# A minibinder against a Pseudomonas DUF7079 domain-containing protein

The binder covers a mostly helical surface of a DUF7079 domain-containing protein from Pseudomonas. Aromatic and aliphatic side chains line the middle of this surface, with charged and polar groups toward either end. The binder has 82 residues, arranged as an N-terminal loop and three helices. No experiment stands behind the structures or outcomes described here; all are computed predictions.

Target sequence: MKRELSPAELYELRATLSWIFVHTGVDFPYIASKVEGYDPEQIKDILYAEVAVICAGNLECVLPPNWTGFDPDALNQDIEQMLLAIQNSWIRRQLHKMHAAWLRYSYREVWDDITAHCEGWR

Starting binder: GYRWENDPPEARRLARELFRAFVRAVREYGRRRGLPDLAEEIVREADAEFAELLRTNERHPPRAFAEFIERMLPIAERRERA

A model of the two together, with the target as the first chain:
């Protein structure tokens, strides 16, 4: 049964997953340890439909604006503003769906790396 | 192991599939709202932007759809004012 995530859980998951998009090396065992207690489909949705949408541009730029990590408060606020915008605009919602689907493809190896360290997910 | 390896034909195939789904959604929106001319205007603008994206990005780098999304945002803003 899919469990509703508390605001505090969602905040921490977003912050944890954002480290994937910082130019320092990614500690996938650590990330896995923080997410393996959750439903994998919920984590995958947060990763690709929320965090990657905001953060993946940091990896795609030659001079990324964020060298040392994303501020969790700012990240959470940016994601919530995005979700509100897509609620209020049908066209923005469709563009967001396209973007998230593309990110699932483009960053598919990230998911493989996380799941490789999540024994409970198979 | 993060990797940017994309198969250009597979990436282009996915991009086209996603674009076709967007066009279908816009047309359905126009039909349901009784605004087929508006839907076709949006589709025409999106089609031009997508064709330009494919022309200038023969290899599909990870940012290909980000550029398309950024170009489409002003269109979305104009339609919300209507």

Each trial alters the template, meaning the best design so far, and is compared with it. Target residues are labelled as such, and all others belong to the binder.

## The N-terminal loop

Trial 1, Gly1Trp, brings no predicted change from the template. Glycine has no lasting contact, whereas tryptophan rests against target His23, and Trp4 trades target Glu60 for target Ser106. The added ring gives no net benefit, so glycine stays.

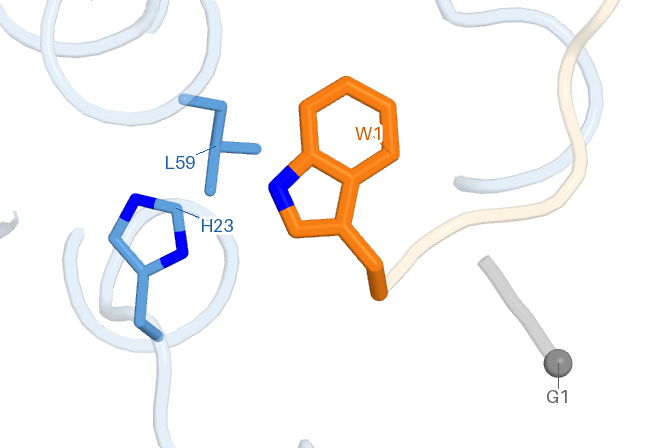
Gly1Trp near target His23 and Leu59, with the old binder laid onto the new pose, the old side chain gray, the new one orange and target residues blue. Each close-up shows one of several predicted models, with close polar atoms joined by dashes; the text counts only contacts that most of the models share.

As for Glu5Arg in trial 2, the binder is predicted to bind better. Glutamate puts a negative charge beside target Glu109. Arginine forms a salt bridge there instead, and hydrogen bonds involving the backbone link it to target Ser106 and Arg108. Turning repulsion into attraction probably explains the gain, and Arg5 enters the template.

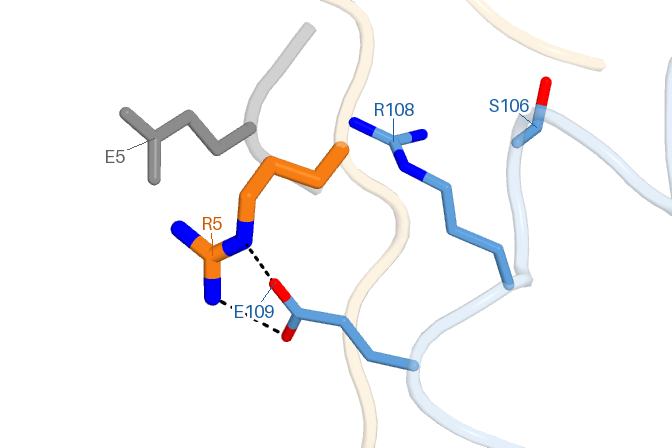
Glu5Arg with target Ser106, Arg108 and Glu109.

The thing to know about trial 3, Arg3Lys, is that it leaves the modelled interaction about as strong. Arg3 has a salt bridge to target Glu109 in this template, while lysine only grazes target Tyr107. That bridge seems dispensable, perhaps because Arg5 pairs with the same glutamate. Arg3 stays.

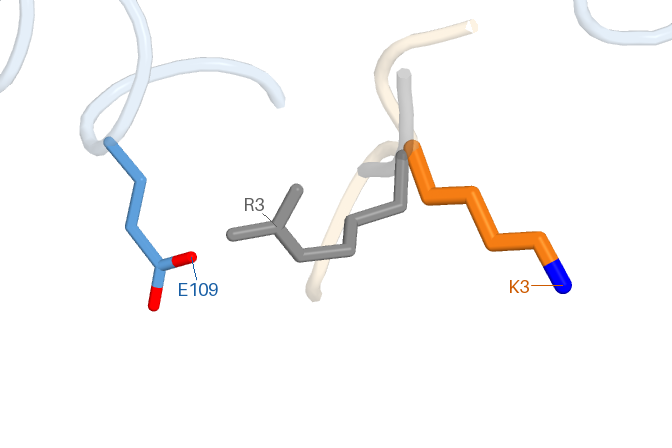
Arg3Lys with target Glu109.

## The hydrophobic middle and its neighbouring loop

Trial 4, Ile69Leu, is a predicted improvement on the template. On helix 3, isoleucine touches target Leu95 and His99, whereas leucine meets target Met98 and His99. Farther away, Arg3 gains hydrogen bonds to the backbone of target Ile20 and Val22. Moving the side chain's branch outward may seat the whole binder better, and Leu69 is carried forward.

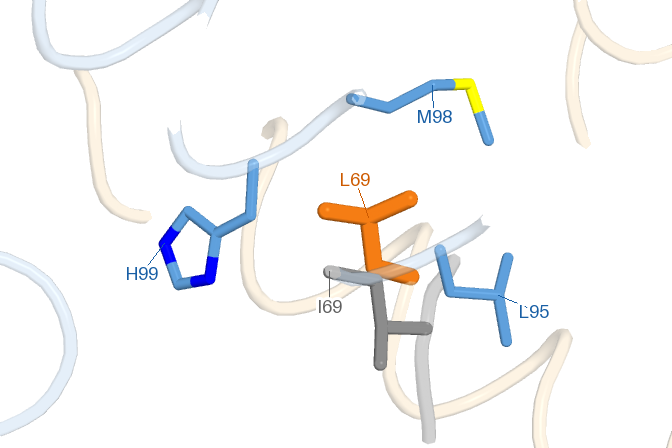
Ile69Leu with target Leu95, Met98 and His99.

With Leu69Pro in trial 5, the binder ends up with far worse predicted binding. Proline reaches only target Leu95, and the new backbone hydrogen bonds from Arg3 disappear. Proline lacks the amide hydrogen that a helix relies on, so it probably distorts helix 3. Leucine stays.

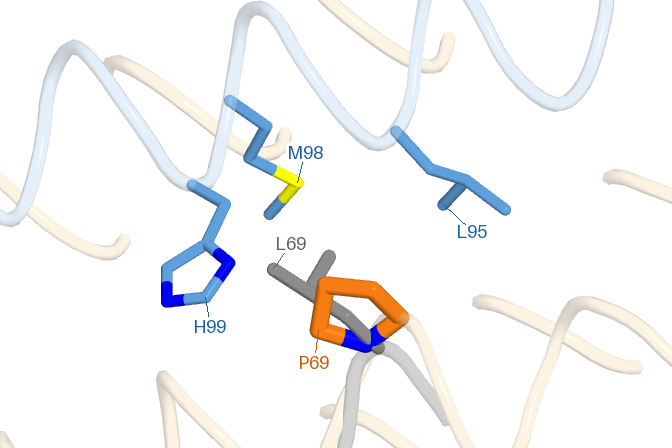
Leu69Pro with target Leu95, Met98 and His99.

Phe22His, in trial 6, greatly weakens the computed interaction. From helix 1, phenylalanine lies against target Ile91, Gln94, Leu95 and Met98. The histidine variant cannot be placed reliably, so its contacts are unknown. A smaller, polar ring presumably suits this largely greasy patch poorly, and Phe22 remains.

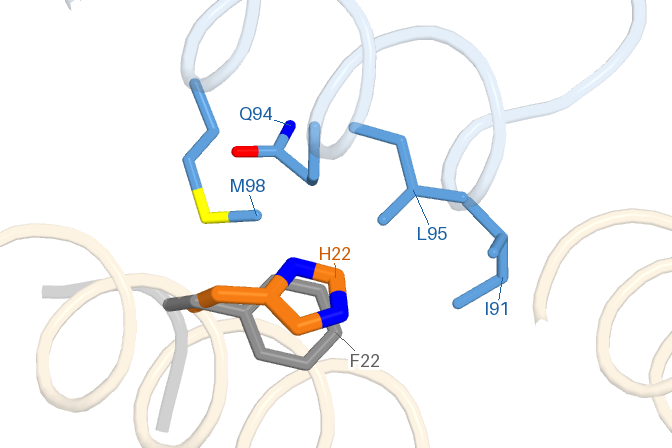
Phe22His with target Ile91, Gln94, Leu95 and Met98.

Trial 7, Trp4Pro, is a large predicted regression. Both residues contact target Ser106 and Tyr107, but their loop neighbours rearrange: Tyr2 leaves target His23 and Leu59 for target Glu109 and Val110, and Arg3 loses its hydrogen bond to target Ile20. Either proline's restricted backbone or the loss of the broad indole ring could be responsible. Trp4 is retained.

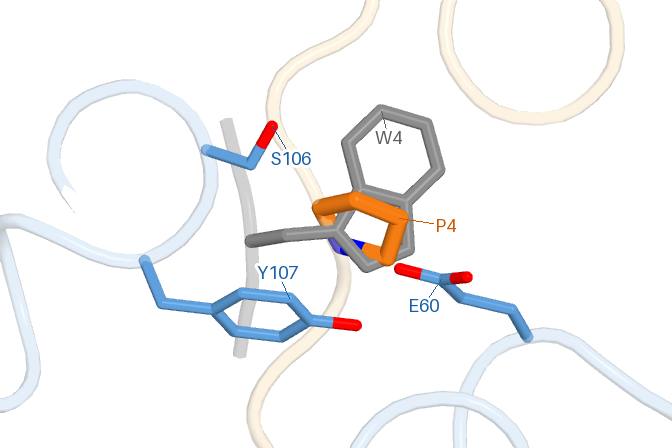
Trp4Pro with target Glu60, Ser106 and Tyr107.

As for Leu18Met in trial 8, the binder is expected to bind far worse. Both side chains reach from helix 1 to target Met98, Ala101 and Trp102. Elsewhere, Asn6 loses its packing against target Ser106, and His60 against target Trp102. Methionine's flexibility may carry a cost, but these modest changes do not explain so large a drop. Leu18 stays.

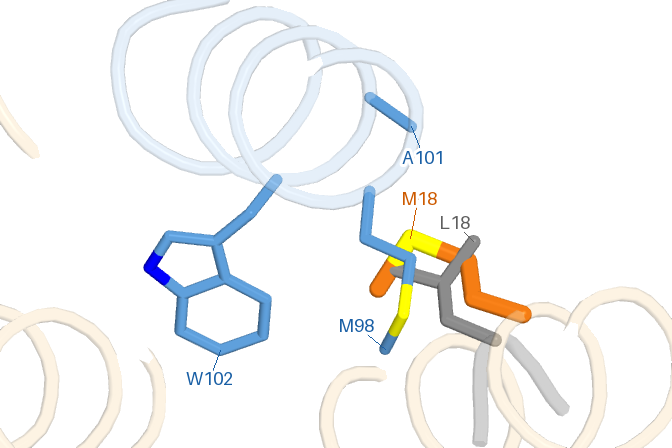
Leu18Met with target Met98, Ala101 and Trp102.

## Around the start of the target's long helix

The main point about trial 9, Glu80Leu, is that it sharply weakens the predicted interaction. Near the end of helix 3, glutamate hydrogen bonds to target Ser89 and the backbone of target Trp90. Leucine finds no stable partner, the binder shifts, and Arg3 loses its bonds to the target backbone. A bulky nonpolar group appears ill suited to this partly polar edge, so Glu80 stays.

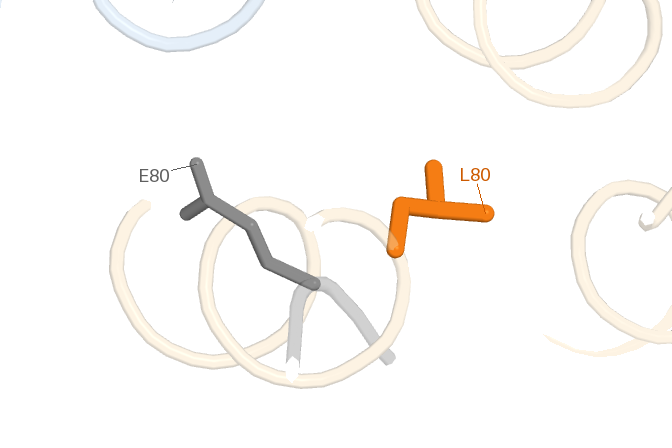
Glu80Leu, with the old binder laid onto the new pose.

Trial 10, Met72Leu, improves on the template in predicted binding. Both residues touch target Leu95 from helix 3, so the contacts do not explain the difference. Leucine has fewer rotatable bonds and may fill the space at a lower entropic cost. Leu72 joins the template.

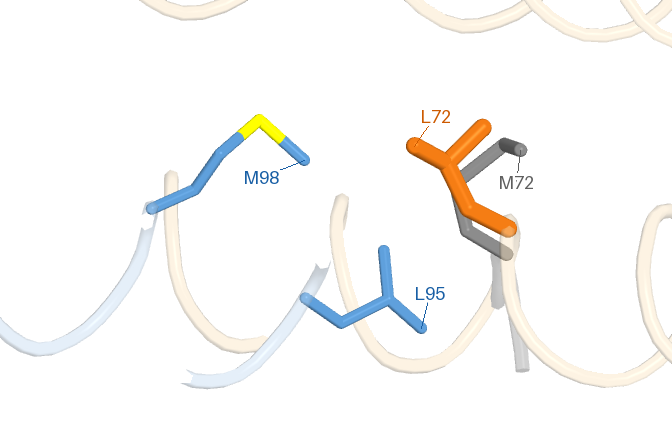
Met72Leu with target Leu95 and Met98.

With Tyr29Gly in trial 11, the binder is modelled to bind about as well as before. Tyrosine leans on target Trp90, which glycine scarcely reaches. Other helix 1 contacts reshuffle, with Ala25 meeting target Gln94 and Val26 meeting target Ile91. The ring looks dispensable, though the template keeps it.

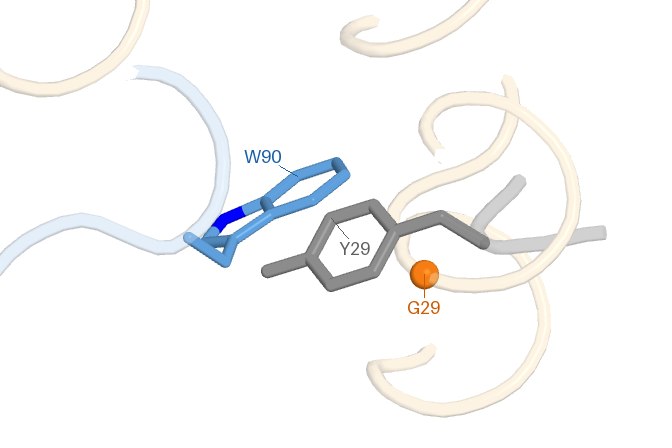
Tyr29Gly with target Trp90.

## The aromatic patch at target Trp102 and Tyr105

Ala11Ile, in trial 12, weakens the predicted interaction. Alanine on helix 1 sits against target Trp102. Isoleucine keeps that contact and adds target Tyr105, but Arg5 loses its packing against target Glu109. The larger side chain may crowd this junction of helix and loop, and it is not adopted.

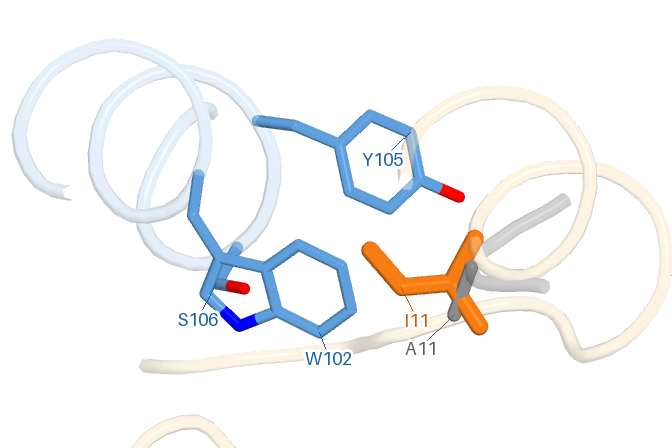
Ala11Ile with target Trp102, Tyr105 and Ser106.

Trial 13, Ala11Asp, is a computed regression from the template. Aspartate hydrogen bonds to target Tyr105 but gives up target Trp102. The loop also loses hydrogen bonds between Arg5 and target Arg108, and between Asn6 and target Ser106. Since both a nonpolar and a charged replacement disturb the loop, small size is probably what matters. Ala11 stays.

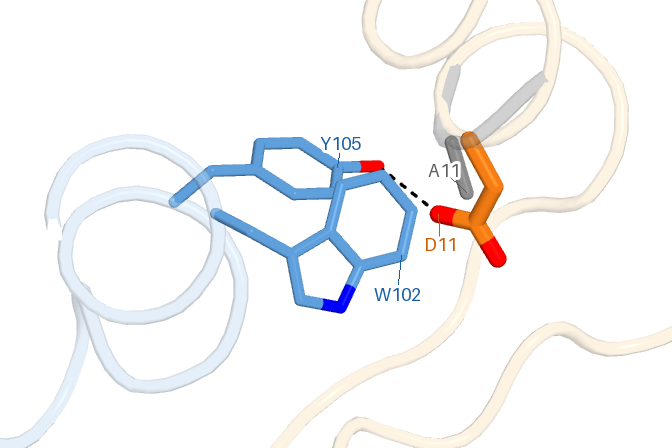
Ala11Asp with target Trp102 and Tyr105.

As for His60Ile/Arg79Leu in trial 14, the binder ends up with better predicted binding. In the loop before helix 3, isoleucine preserves histidine's contact with target Trp102 and adds a backbone hydrogen bond to it. Position 79 has no persistent target contact as either residue, although nearby Leu73 gains target Ile91. Neither replacement is tested alone, so the credit belongs to the pair, and both are carried forward.

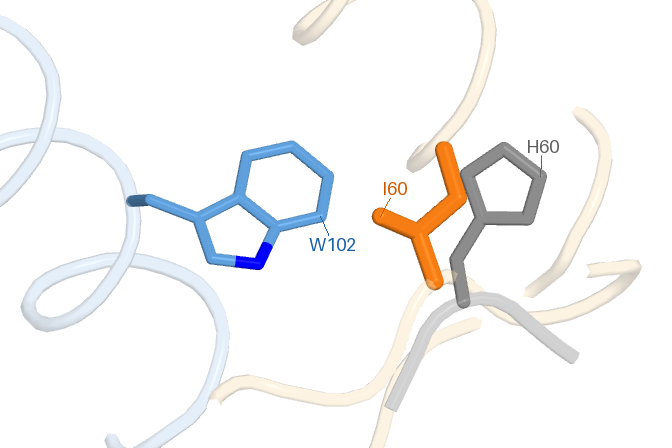
His60Ile with target Trp102.

## The two ends of the interface

The thing to know about trial 15, Glu80Thr, is that it leaves predicted binding essentially unchanged. Glutamate hydrogen bonds to target Ser89 and the backbone of target Trp90 and Ile91, while threonine simply rests against the latter two. Lost hydrogen bonds alone therefore seem unlikely to explain the leucine result, and threonine may fit by being smaller and partly polar. The template keeps Glu80.

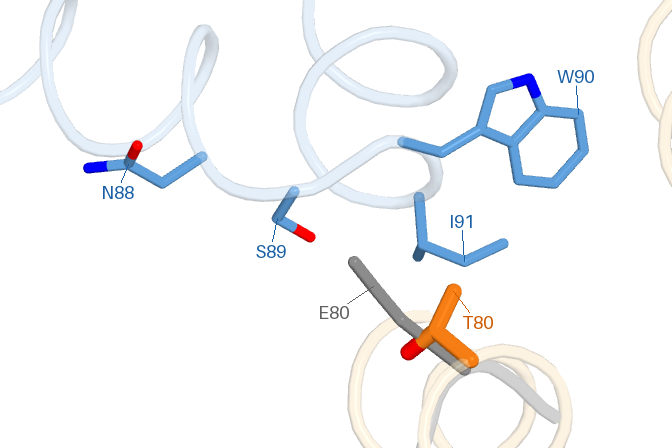
Glu80Thr with target Asn88, Ser89, Trp90 and Ile91.

Trial 16, Arg3Leu/Phe22Tyr, shows no predicted change from the template. Leucine gives up arginine's hydrogen bonds to the backbone of target Ile20, Val22 and Thr24, and nestles among target Ile20, Leu59, Tyr107 and Val110. Tyrosine keeps phenylalanine's partners except target Ile91. Each replacement may be tolerated, or their effects may cancel. Neither is kept.

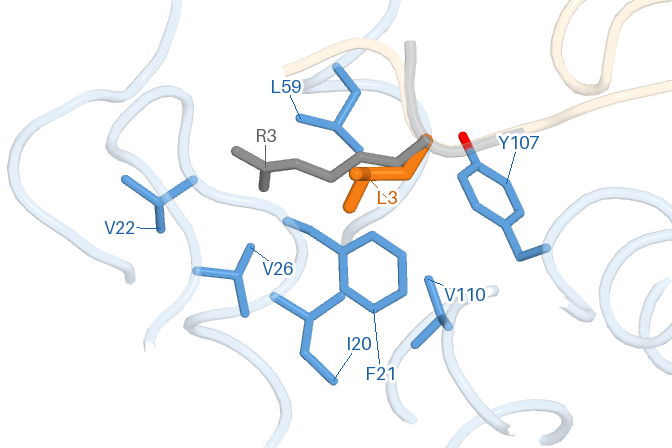
Arg3Leu with target Ile20, Val22, Leu59, Tyr107 and Val110 among the residues drawn.

With Val26Met/Pro61Asn in trial 17, the binder is expected to bind about as well as before. Methionine makes fuller contact with target Trp90 than valine does, but Phe22 and Leu73 both lose target Ile91, which may offset it. Position 61 only brushes target Glu60 and Trp102 in either form. The template is unchanged.

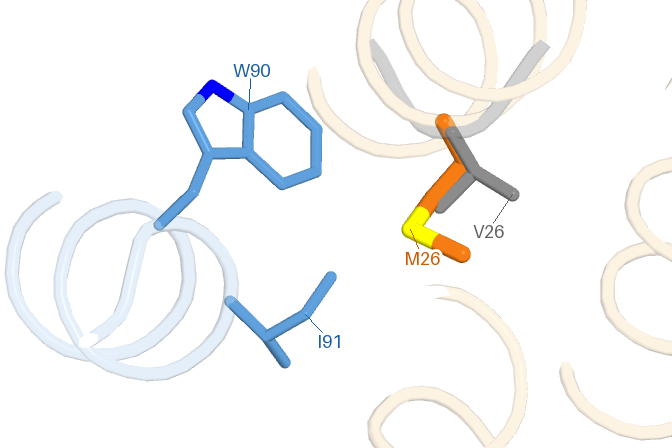
Val26Met with target Trp90 and Ile91.

## The whole interface

The best design comes from trial 14 and carries Glu5Arg/His60Ile/Ile69Leu/Met72Leu/Arg79Leu. It is predicted to bind far better than the starting binder, and its interface is modelled with confidence.

Best binder: GYRWRNDPPEARRLARELFRAFVRAVREYGRRRGLPDLAEEIVREADAEFAELLRTNERIPPRAFAEFLERLLPIAERLERA

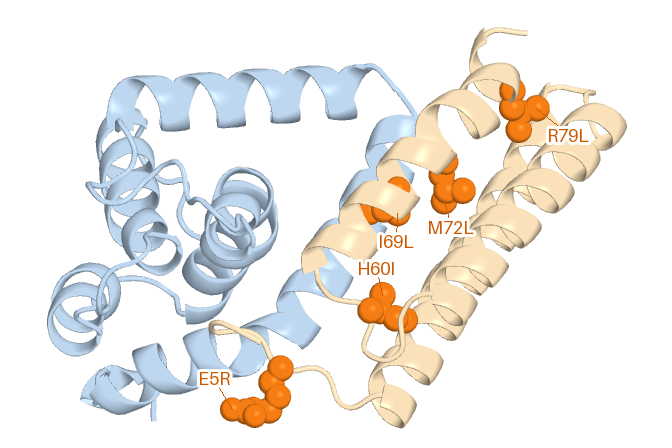
The whole final complex, with the target pale blue, the binder pale orange and side chains that differ from the start shown as orange spheres.

The predictions favor a hydrophobic centre with polar contacts at its ends. Along the target helix from Ile91 to Trp102, they prefer a largely nonpolar aromatic ring at binder position 22 and leucines at 18, 69 and 72, with Ile60 and Leu79 supported as a pair. In the N-terminal loop, they favor tryptophan at 4 and arginine at 5, opposite target Glu109. Position 11 does best as a small alanine, and position 80 accepts glutamate or threonine. Positions 1, 3 and 29 appear more forgiving.

The choices they disfavor are a negative charge at 5, proline at 4 or 69, histidine at 22, methionine at 18, larger side chains at 11 and leucine at 80.